# Substitutions in a minibinder against a Rhodospirillales cell wall hydrolase

Target, a cell wall hydrolase from Rhodospirillales (possibly a single domain of it): MKHTAADADTLARTVFGEARGEKREGQTAVAWVIRNRVEMDLGNDGKPDWWGEGIQGVCKKPGQFSCWLKSDRNARIIQAVTIDHPVFRQCLLVADDVLRNAVADPTIGATHYHHHAIKPAWIKGATVTRRIGAHIFSRA

Starting design, a 76-residue minibinder: DEEEAEEEDLRELLAAIMEFVRYRGLAAFANLSPREVYRIFERFLQGMQASGSMSRRLQERVLRRAVREVLRRRRQ

Modelled complex:
Amino acid sequence: MKHTAADADTLARTVFGEARGEKREGQTAVAWVIRNRVEMDLGNDGKPDWWGEGIQGVCKKPGQFSCWLKSDRNARIIQAVTIDHPVFRQCLLVADDVLRNAVADPTIGATHYHHHAIKPAWIKGATVTRRIGAHIFSRA
Amino acid sequence: DEEEAEEEDLRELLAAIMEFVRYRGLAAFANLSPREVYRIFERFLQGMQASGSMSRRLQERVLRRAVREVLRRRRQ
């Protein structure tokens, strides 16, 4: 998809905050959820897009990814991390692959995910598509 | 500090819920009990989250504020 260097950086930081402990496939899955939200047509003409606009908007829309909440323990970590961190370099490669279509969507169009130990309230209205690493992915 | 960061997060999350209310129209909430309003907002807030990792405390604070605001507005 069309994107800027800033878009790729924001996506990589989001993946780092959400999935730095996952294997590459699990990181790819989170990046694809973000991309799926960007590509969905959620807004009506003249109305706000609930998930935000573009890659940076989707990542940073309050409440979508807790690592961007100022009170979250990961907020300073994801903003401070640099290419000196080997896991962050992997997140940058993952973000690039997803944005360039170099890897297929492993989540089967998921827009949500949750840790397997949690039952979110929205799960009854969702279609579970895959489990990848610690996360269960869903279309909702 | 942590309290200031949390209050800023609360303001932004409340604004997102009130954007959802504006989209649905306030009339959609006119005949709902506070508990029914709470559950609608809970589903919206949790469905907005990609990961479901927002703290339970922050979620409950946001939801209580949002319910109070809708109940206040529909009385006008």
């Amino acid at each position: 998809m069309k994107h800027t260097a800033a878009d790729a950086d924001t996506l990589a930081r989001t993946v780092f905050g959400e999935a730095r402990g996952e294997k590459r496939e699990g990181q790819t899955a989170v990046a694809w959820v973000i991309r799926n939200r960007v590509e969905m047509d959620l807004g009506n003409d003249g109305k706000p897009d609930w998930w935000g606009e573009g890659i940076q908007g989707v990542c940073k829309k309050p409440g979508q990814f807790s690592c961007w909440l100022k009170s979250d323990r990961n907020a300073r970590i994801i903003q401070a991390v640099t290419i000196d961190h080997p896991v962050f370099r992997q997140c940058l490669l993952v973000a690039d692959d997803v944005l360039r279509n170099a890897v297929a969507d492993p989540t089967i169009g998921a827009t949500h995910y949750h840790h397997h130990a949690i039952k979110p309230a929205w799960i009854k209205g969702a279609t579970v598509t895959r489990r990848i690493g610690a996360h269960i992915f869903s279309r909702a | 500090d942590e309290e200031e960061a949390e209050e800023e997060d609360l303001r932004e999350l409340l604004a997102a819920i009130m954007e959802f209310v504006r989209y649905r129209g306030l009339a959609a909430f006119a005949n709902l009990s506070p508990r029914e309003v709470y559950r609608i907002f809970e589903r919206f807030l949790q469905g907005m989250q990609a990961s479901g990792s927002m703290s339970r405390r922050l979620q409950e604070r946001v939801l209580r504020r949002a319910v109070r605001e809708v109940l206040r507005r529909r009385r006008q």

The binder's first helix lay along target loops bearing Trp50, Lys61, Pro62, Leu69, Lys70 and Ser71. Its third helix and the following loop met the target's Glu18, Arg37, Gly63 to Ser66, His112, Tyr113, Ala121 and Trp122.

All structures here, and every gain, loss or neutral effect, were computed rather than measured. Each trial altered the working design, initially the starting sequence, and a variant replaced it only by ranking higher.

## Trial 1: D9I/F20V

Binder Asp9 rested against target Leu69 and Lys70 and hydrogen-bonded to the Lys70 backbone and to Ser71, while binder Phe20 touched target Trp50. With D9I/F20V, predicted affinity fell sharply, and no reliable complex emerged. Isoleucine cannot form aspartate's side-chain hydrogen bonds and valine has less reach than phenylalanine, so either could have contributed.

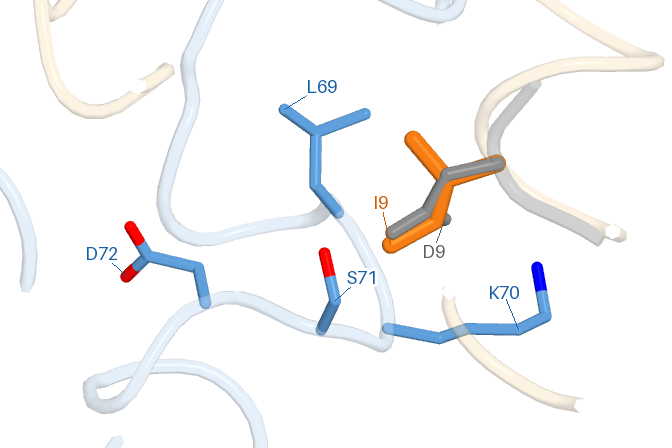
D9I laid onto the earlier pose near target Leu69 to Asp72, with the old side chain gray, the new one orange and target residues blue. Throughout, dashed lines are the polar contacts of just the one model drawn; only those that persist from model to model count as bonds in the text.

## Trial 2: D9Q/A50K

D9Q changed the same aspartate. A50K replaced a binder loop alanine that touched target Phe65 and made backbone hydrogen bonds with the backbones of target Gln64 and Tyr113. The variant was a far poorer predicted binder and could not be placed with confidence. Both new side chains were longer and may have crowded their sites.

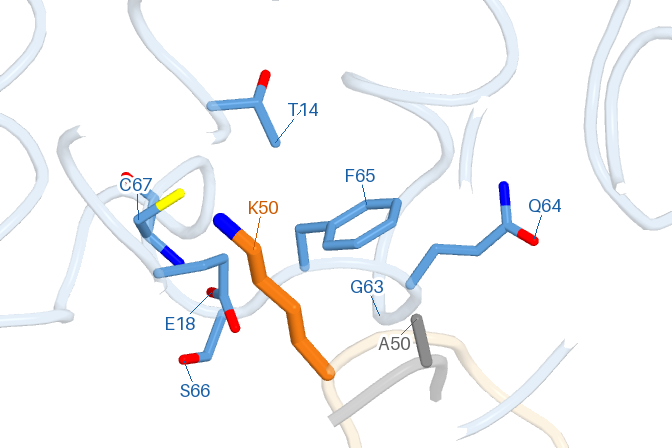
A50K superimposed on the earlier pose, with target Glu18, Gln64, Phe65 and Ser66.

## Trial 3: L13G/E19W

L13G/E19W altered two residues in the binder's first helix: Leu13, which lay against target Pro62, and Glu19, which formed a salt bridge with target Lys61. The design ranked much lower, with its binding mode uncertain. Glycine removes a hydrophobic side chain and tends to loosen helices, while tryptophan removes a charge; their effects could not be separated.

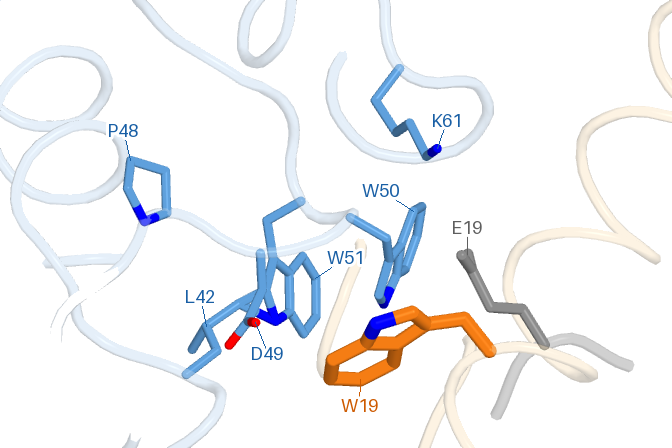
E19W with target Pro48, Trp50, Trp51 and Lys61.

## Trial 4: D9E/A50G

D9E lengthened the binder acid beside target Lys70 and Ser71, and A50G removed the binder methyl group beside target Phe65. A much weaker binder was expected, and no dependable pose was found. Although both substitutions were conservative, they may have displaced a carboxylate or made the loop too flexible.

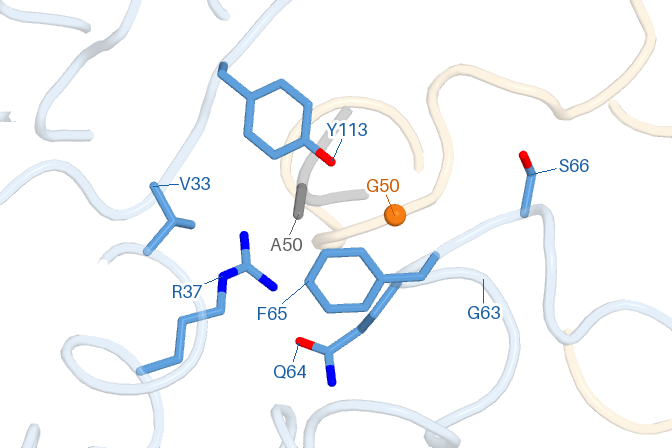
A50G overlaid on the earlier pose, with target Gln64, Phe65 and Tyr113.

## Trial 5: E6Q/E19D

E6Q neutralized a binder glutamate that grazed target Ser71, and E19D shortened the partner of target Lys61. Predicted affinity was essentially unchanged, and the starting sequence remained the working design. Gln6 settled against Ser71, while Asp19 lost the salt bridge and only brushed target Trp50. Binder Met48 gained contact with target Lys61, and Met54 a backbone hydrogen bond to target Ser66, but Gln46 lost its bond to target Ala121. These changes may have offset one another.

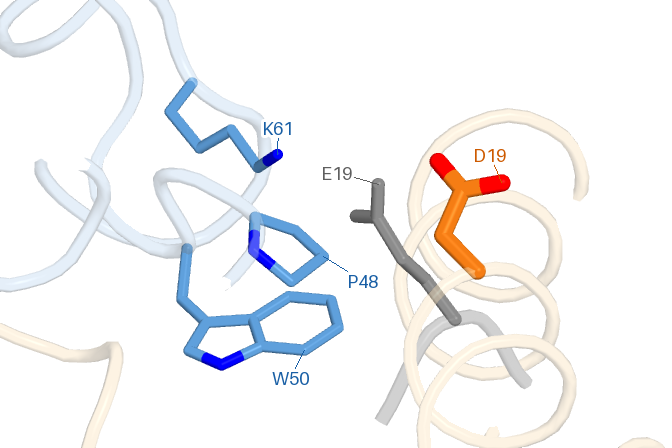
E19D with target Pro48, Trp50 and Lys61.

## Trial 6: F20M

F20M replaced the binder ring beside target Trp50 with a flexible, nonpolar chain. The variant ranked about level and was not kept. Met20 preserved the contact, suggesting that it did not require an aromatic residue. Binder Glu8 lost its salt bridge to target Lys70, and binder Tyr23 its contact with target Lys47, at little apparent cost.

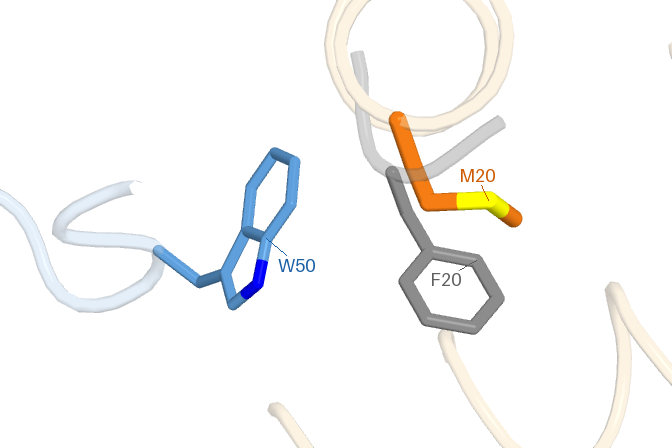
F20M beside target Trp50.

## Trial 7: A50E

A50E put an acid at the binder position that touched target Phe65 and bonded to the Gln64 and Tyr113 backbones. Predicted affinity fell. The pose shifted, leaving Glu50 against target His135 and close to the like charge of target Glu18. Backbone hydrogen bonds from binder Gly47 to target His112 and from binder Met48 to target Arg37 disappeared. Added bulk and repulsion probably outweighed the new contacts made by binder Leu13 and Met48.

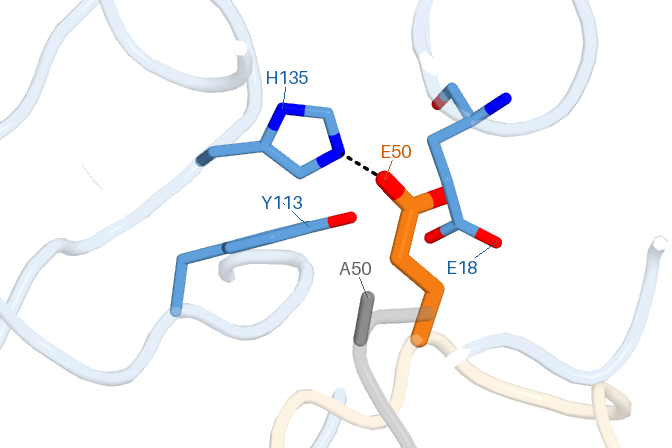
A50E, with the old binder laid onto the new pose, near target Glu18, Tyr113 and His135.

## Trial 8: Y23E

Binder Tyr23 leaned on target Lys47 and Trp50. Y23E gave a better predicted binder and became the working design. Glu23 touched target Pro48 instead, while binder Glu8 lost its salt bridge to target Lys70 and binder Gln46 its hydrogen bond to target Ala121. The contacts did not explain the gain, though an acid may have suited the nearby target lysines.

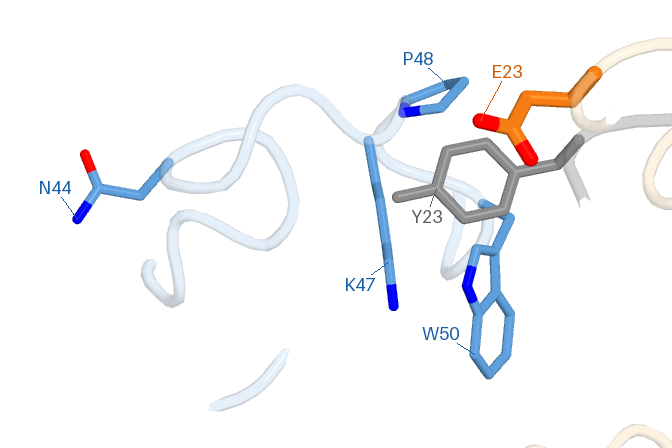
Y23E with target Asn44, Lys47, Pro48 and Trp50.

## Trial 9: D9A

D9A, on its own, removed the binder carboxylate that hydrogen-bonded to target Lys70 and Ser71. Predicted affinity dropped steeply, and the complex was no longer modelled reliably. Aspartate probably anchored the first helix by accepting hydrogen bonds from the target loop. Its loss could also have accounted for the earlier results with isoleucine, glutamine and glutamate.

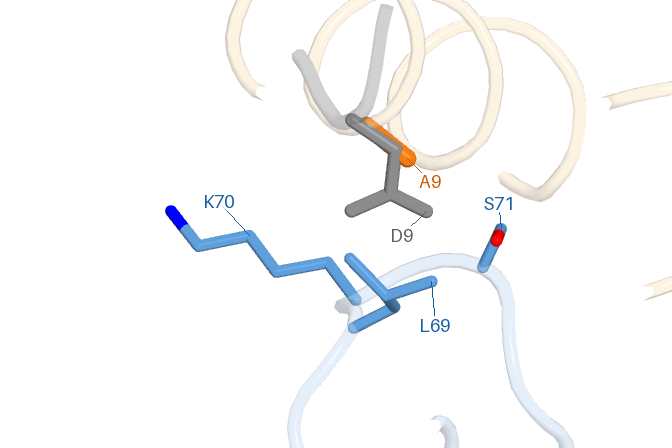
D9A with target Leu69, Lys70 and Ser71.

## Trial 10: R24K/M48F

Binder Arg24 had no lasting target contact, whereas binder Met48 touched target Gln64 and bonded through its backbone to target Arg37. R24K/M48F ranked lower. Lys24 stayed clear of the target. Phe48 kept the hydrogen bond and spread across target Trp50 and Lys61 to Gln64, and binder Glu19 and Glu23 also reached Trp50. More contact thus brought no predicted benefit; the rigid ring may have fitted awkwardly, but it was not tested alone.

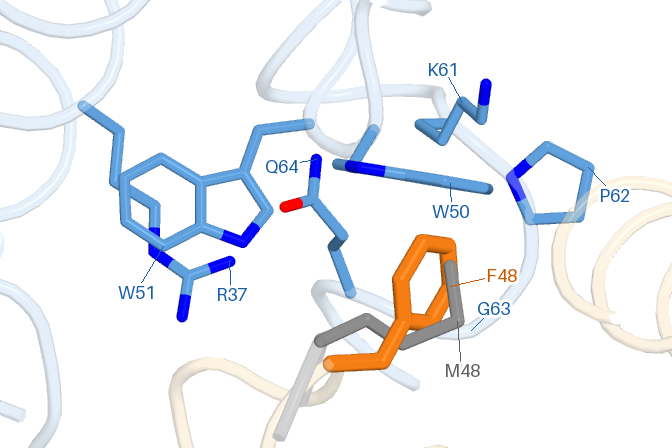
M48F with target Arg37, Trp50 and Lys61 to Gln64.

## Trial 11: E12Y

Binder Glu12 lay against target Pro62 and formed a salt bridge with target Lys70. E12Y was expected to be a weaker binder. Tyr12 retained the proline contact, and binder Glu8 took over the pairing with Lys70. Since the lysine still had a partner, the bulk of tyrosine may have mattered more than the missing charge.

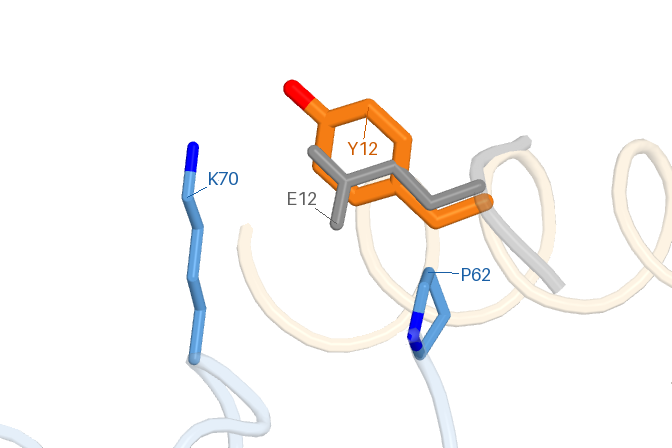
E12Y with target Pro62 and Lys70.

## Trial 12: D9Q/E12N

D9Q/E12N placed neutral amides at two binder acids that engaged target Lys70, one through its backbone and the other through its charge. The variant ranked far lower and had no well-defined pose. Losing Asp9 was probably sufficient, given the D9A result, so little could be concluded about Asn12.

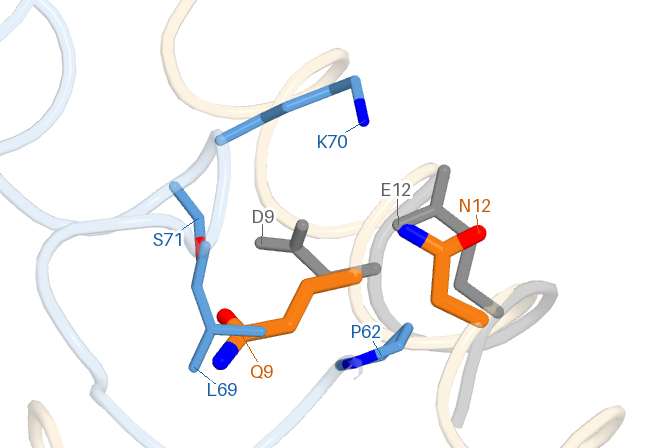
D9Q/E12N laid onto the earlier pose, with target Pro62, Leu69, Lys70 and Ser71.

## Trial 13: A50L

A50L enlarged the binder side chain beside target Phe65, where the loop bonded to target Gln64 and Tyr113, without adding charge. The result was a much poorer predicted binder whose placement was uncertain. Together with A50E, this suggested a shortage of room: close backbone pairing probably left space for little more than a methyl group.

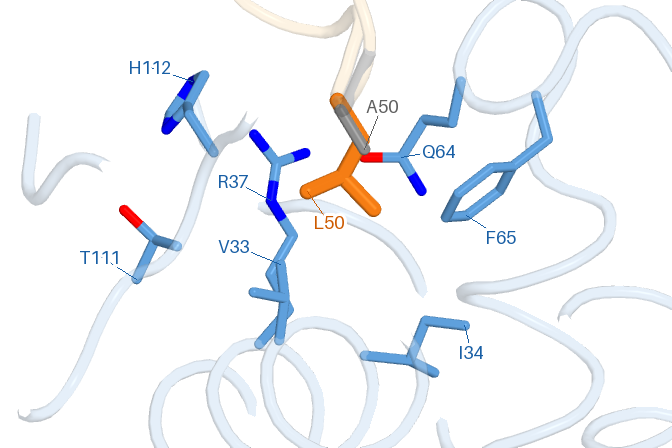
A50L with target Val33, Arg37, Gln64, Phe65 and His112.

## Trial 14: E19M

E19M exchanged the binder's salt-bridge partner for target Lys61 for an uncharged residue of similar length. Predicted affinity declined. Met19 made only glancing contact with the lysine. Because the variant carrying Asp19 had held level without the bridge, a negative charge in this area may have counted for more than the exact pairing.

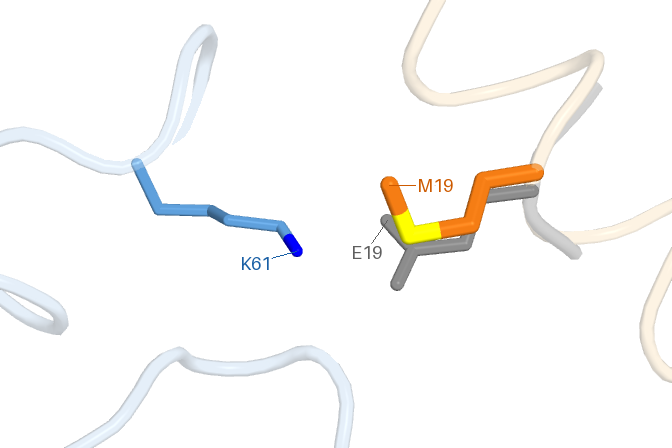
E19M beside target Lys61.

## Trial 15: A5V

Binder Ala5 sat against target Lys70 and Ser71. With A5V, the design ranked far lower. Val5 touched the same residues, so the contacts offered no explanation. A branched side chain, less suited to a helix than alanine, may have disturbed the close approach of binder Asp9 one turn away.

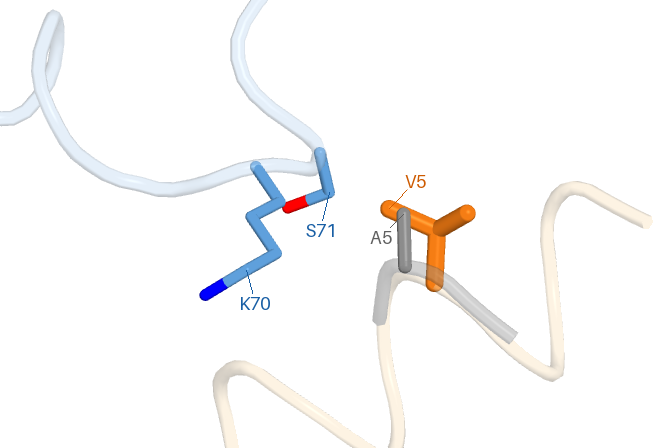
A5V with target Lys70 and Ser71.

## Trial 16: Q49N/A50T

Binder Gln49 lightly touched target Arg37, Gly63, Gln64, His112 and Trp122, and its neighbor Ala50 paired with the target backbone beside Phe65. Q49N/A50T was expected to bind far more weakly, and no trustworthy complex was obtained. Branched threonine may have crowded the alanine site, although a contribution from Asn49 could not be excluded.

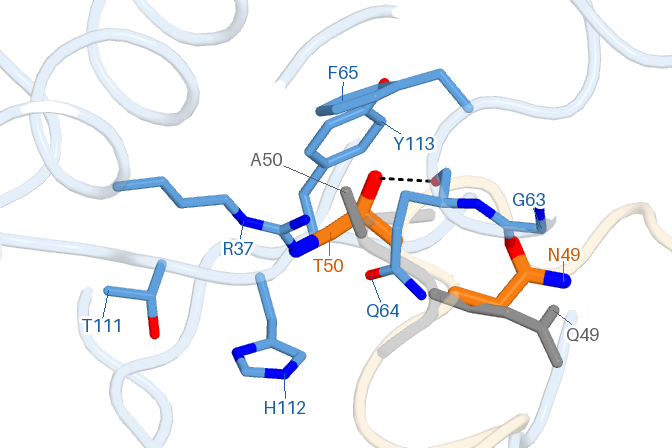
Q49N/A50T with target Arg37, Gln64, Phe65, His112 and Tyr113.

## Trial 17: A16V/Q46E

Binder Ala16 made no consistent target contact, and binder Gln46 only skimmed target Ala121 and Trp122. With A16V/Q46E, predicted affinity rose, and the variant became the working design. Val16 reached target Lys61 and Pro62, binder Glu19 and Glu23 gained contact with target Trp50, and Glu46 remained peripheral. Valine plausibly filled a gap over the proline, but neither substitution was tested separately.

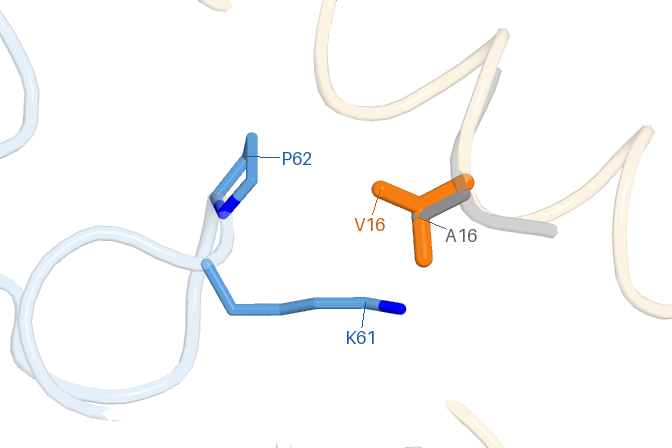
A16V with target Lys61 and Pro62.

## Trial 18: L13Q

Binder Leu13 by now touched both Pro62 and Leu69 of the target. L13Q made a much poorer predicted binder. Gln13 kept only the proline contact, and a new backbone hydrogen bond from binder Gly47 to target Trp51 did not compensate. A polar amide was probably ill suited to this hydrophobic patch, in keeping with the earlier variant that had glycine here.

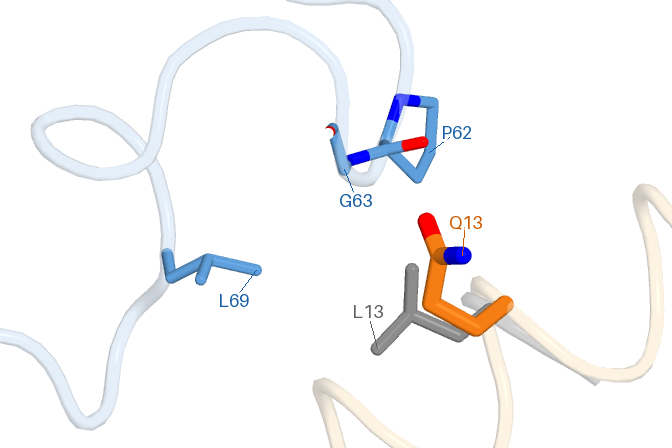
L13Q with target Pro62, Gly63 and Leu69.

## Trial 19: E12A/G47N

E12A trimmed the binder glutamate that touched target Pro62 and paired with target Lys70. G47N added a side chain where the binder backbone hydrogen-bonded to target His112. The variant ranked higher and became the working design. Ala12 still touched Pro62, and Asn47 kept the backbone bond. The Glu12 salt bridge was gone, although binder Glu8 paired with Lys70 in this complex. The contacts did not reveal the source of the gain; both substitutions may have steadied their helices.

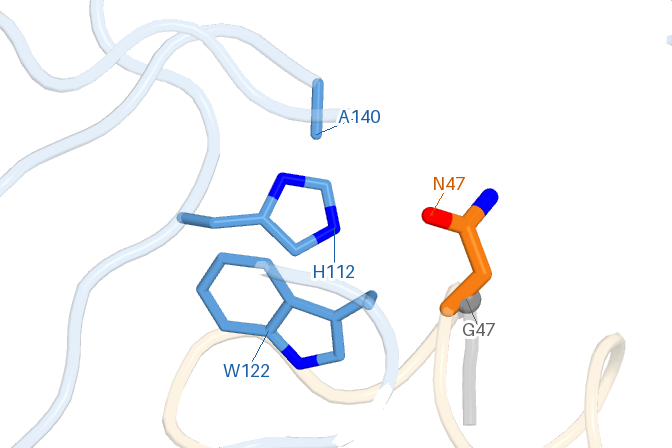
G47N with target His112, Trp122 and Ala140.

## The final design and the target's preferences

The best design carried E12A/A16V/Y23E/Q46E/G47N. It ranked far above the start, and its interface was predicted with confidence.

Final sequence: DEEEAEEEDLRALLAVIMEFVRERGLAAFANLSPREVYRIFERFLENMQASGSMSRRLQERVLRRAVREVLRRRRQ

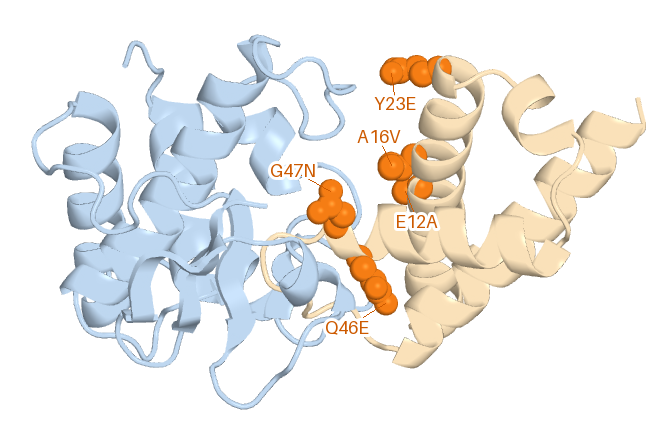
The final complex, with the target pale blue, the binder pale orange and side chains that differ from the start as orange spheres.

The predictions favor two anchors. One is binder Asp9, hydrogen-bonded to target Lys70 and Ser71, with a small Ala5 beside it. The other is binder Ala50, whose backbone pairs with target Gln64 and Tyr113. It is flanked by backbone bonds from binder positions 47 and 48 to target His112 and Arg37, and by the untested Ser51 and Ser53, which bond to target Glu18 and Ser66.

Around target Pro62, the models favor compact nonpolar side chains: Leu13 most clearly, with Ala12 and Val16 supported only as members of pairs. They favor acids at binder position 19, near target Lys61, and at position 23, while position 20 accepts phenylalanine or methionine.

The predictions argue against replacing Asp9, enlarging Ala5 or Ala50, making position 13 polar, removing the charge at 19, or placing tyrosine at 12 and possibly phenylalanine at 48. At this site, close fit appears to count for more than added contact.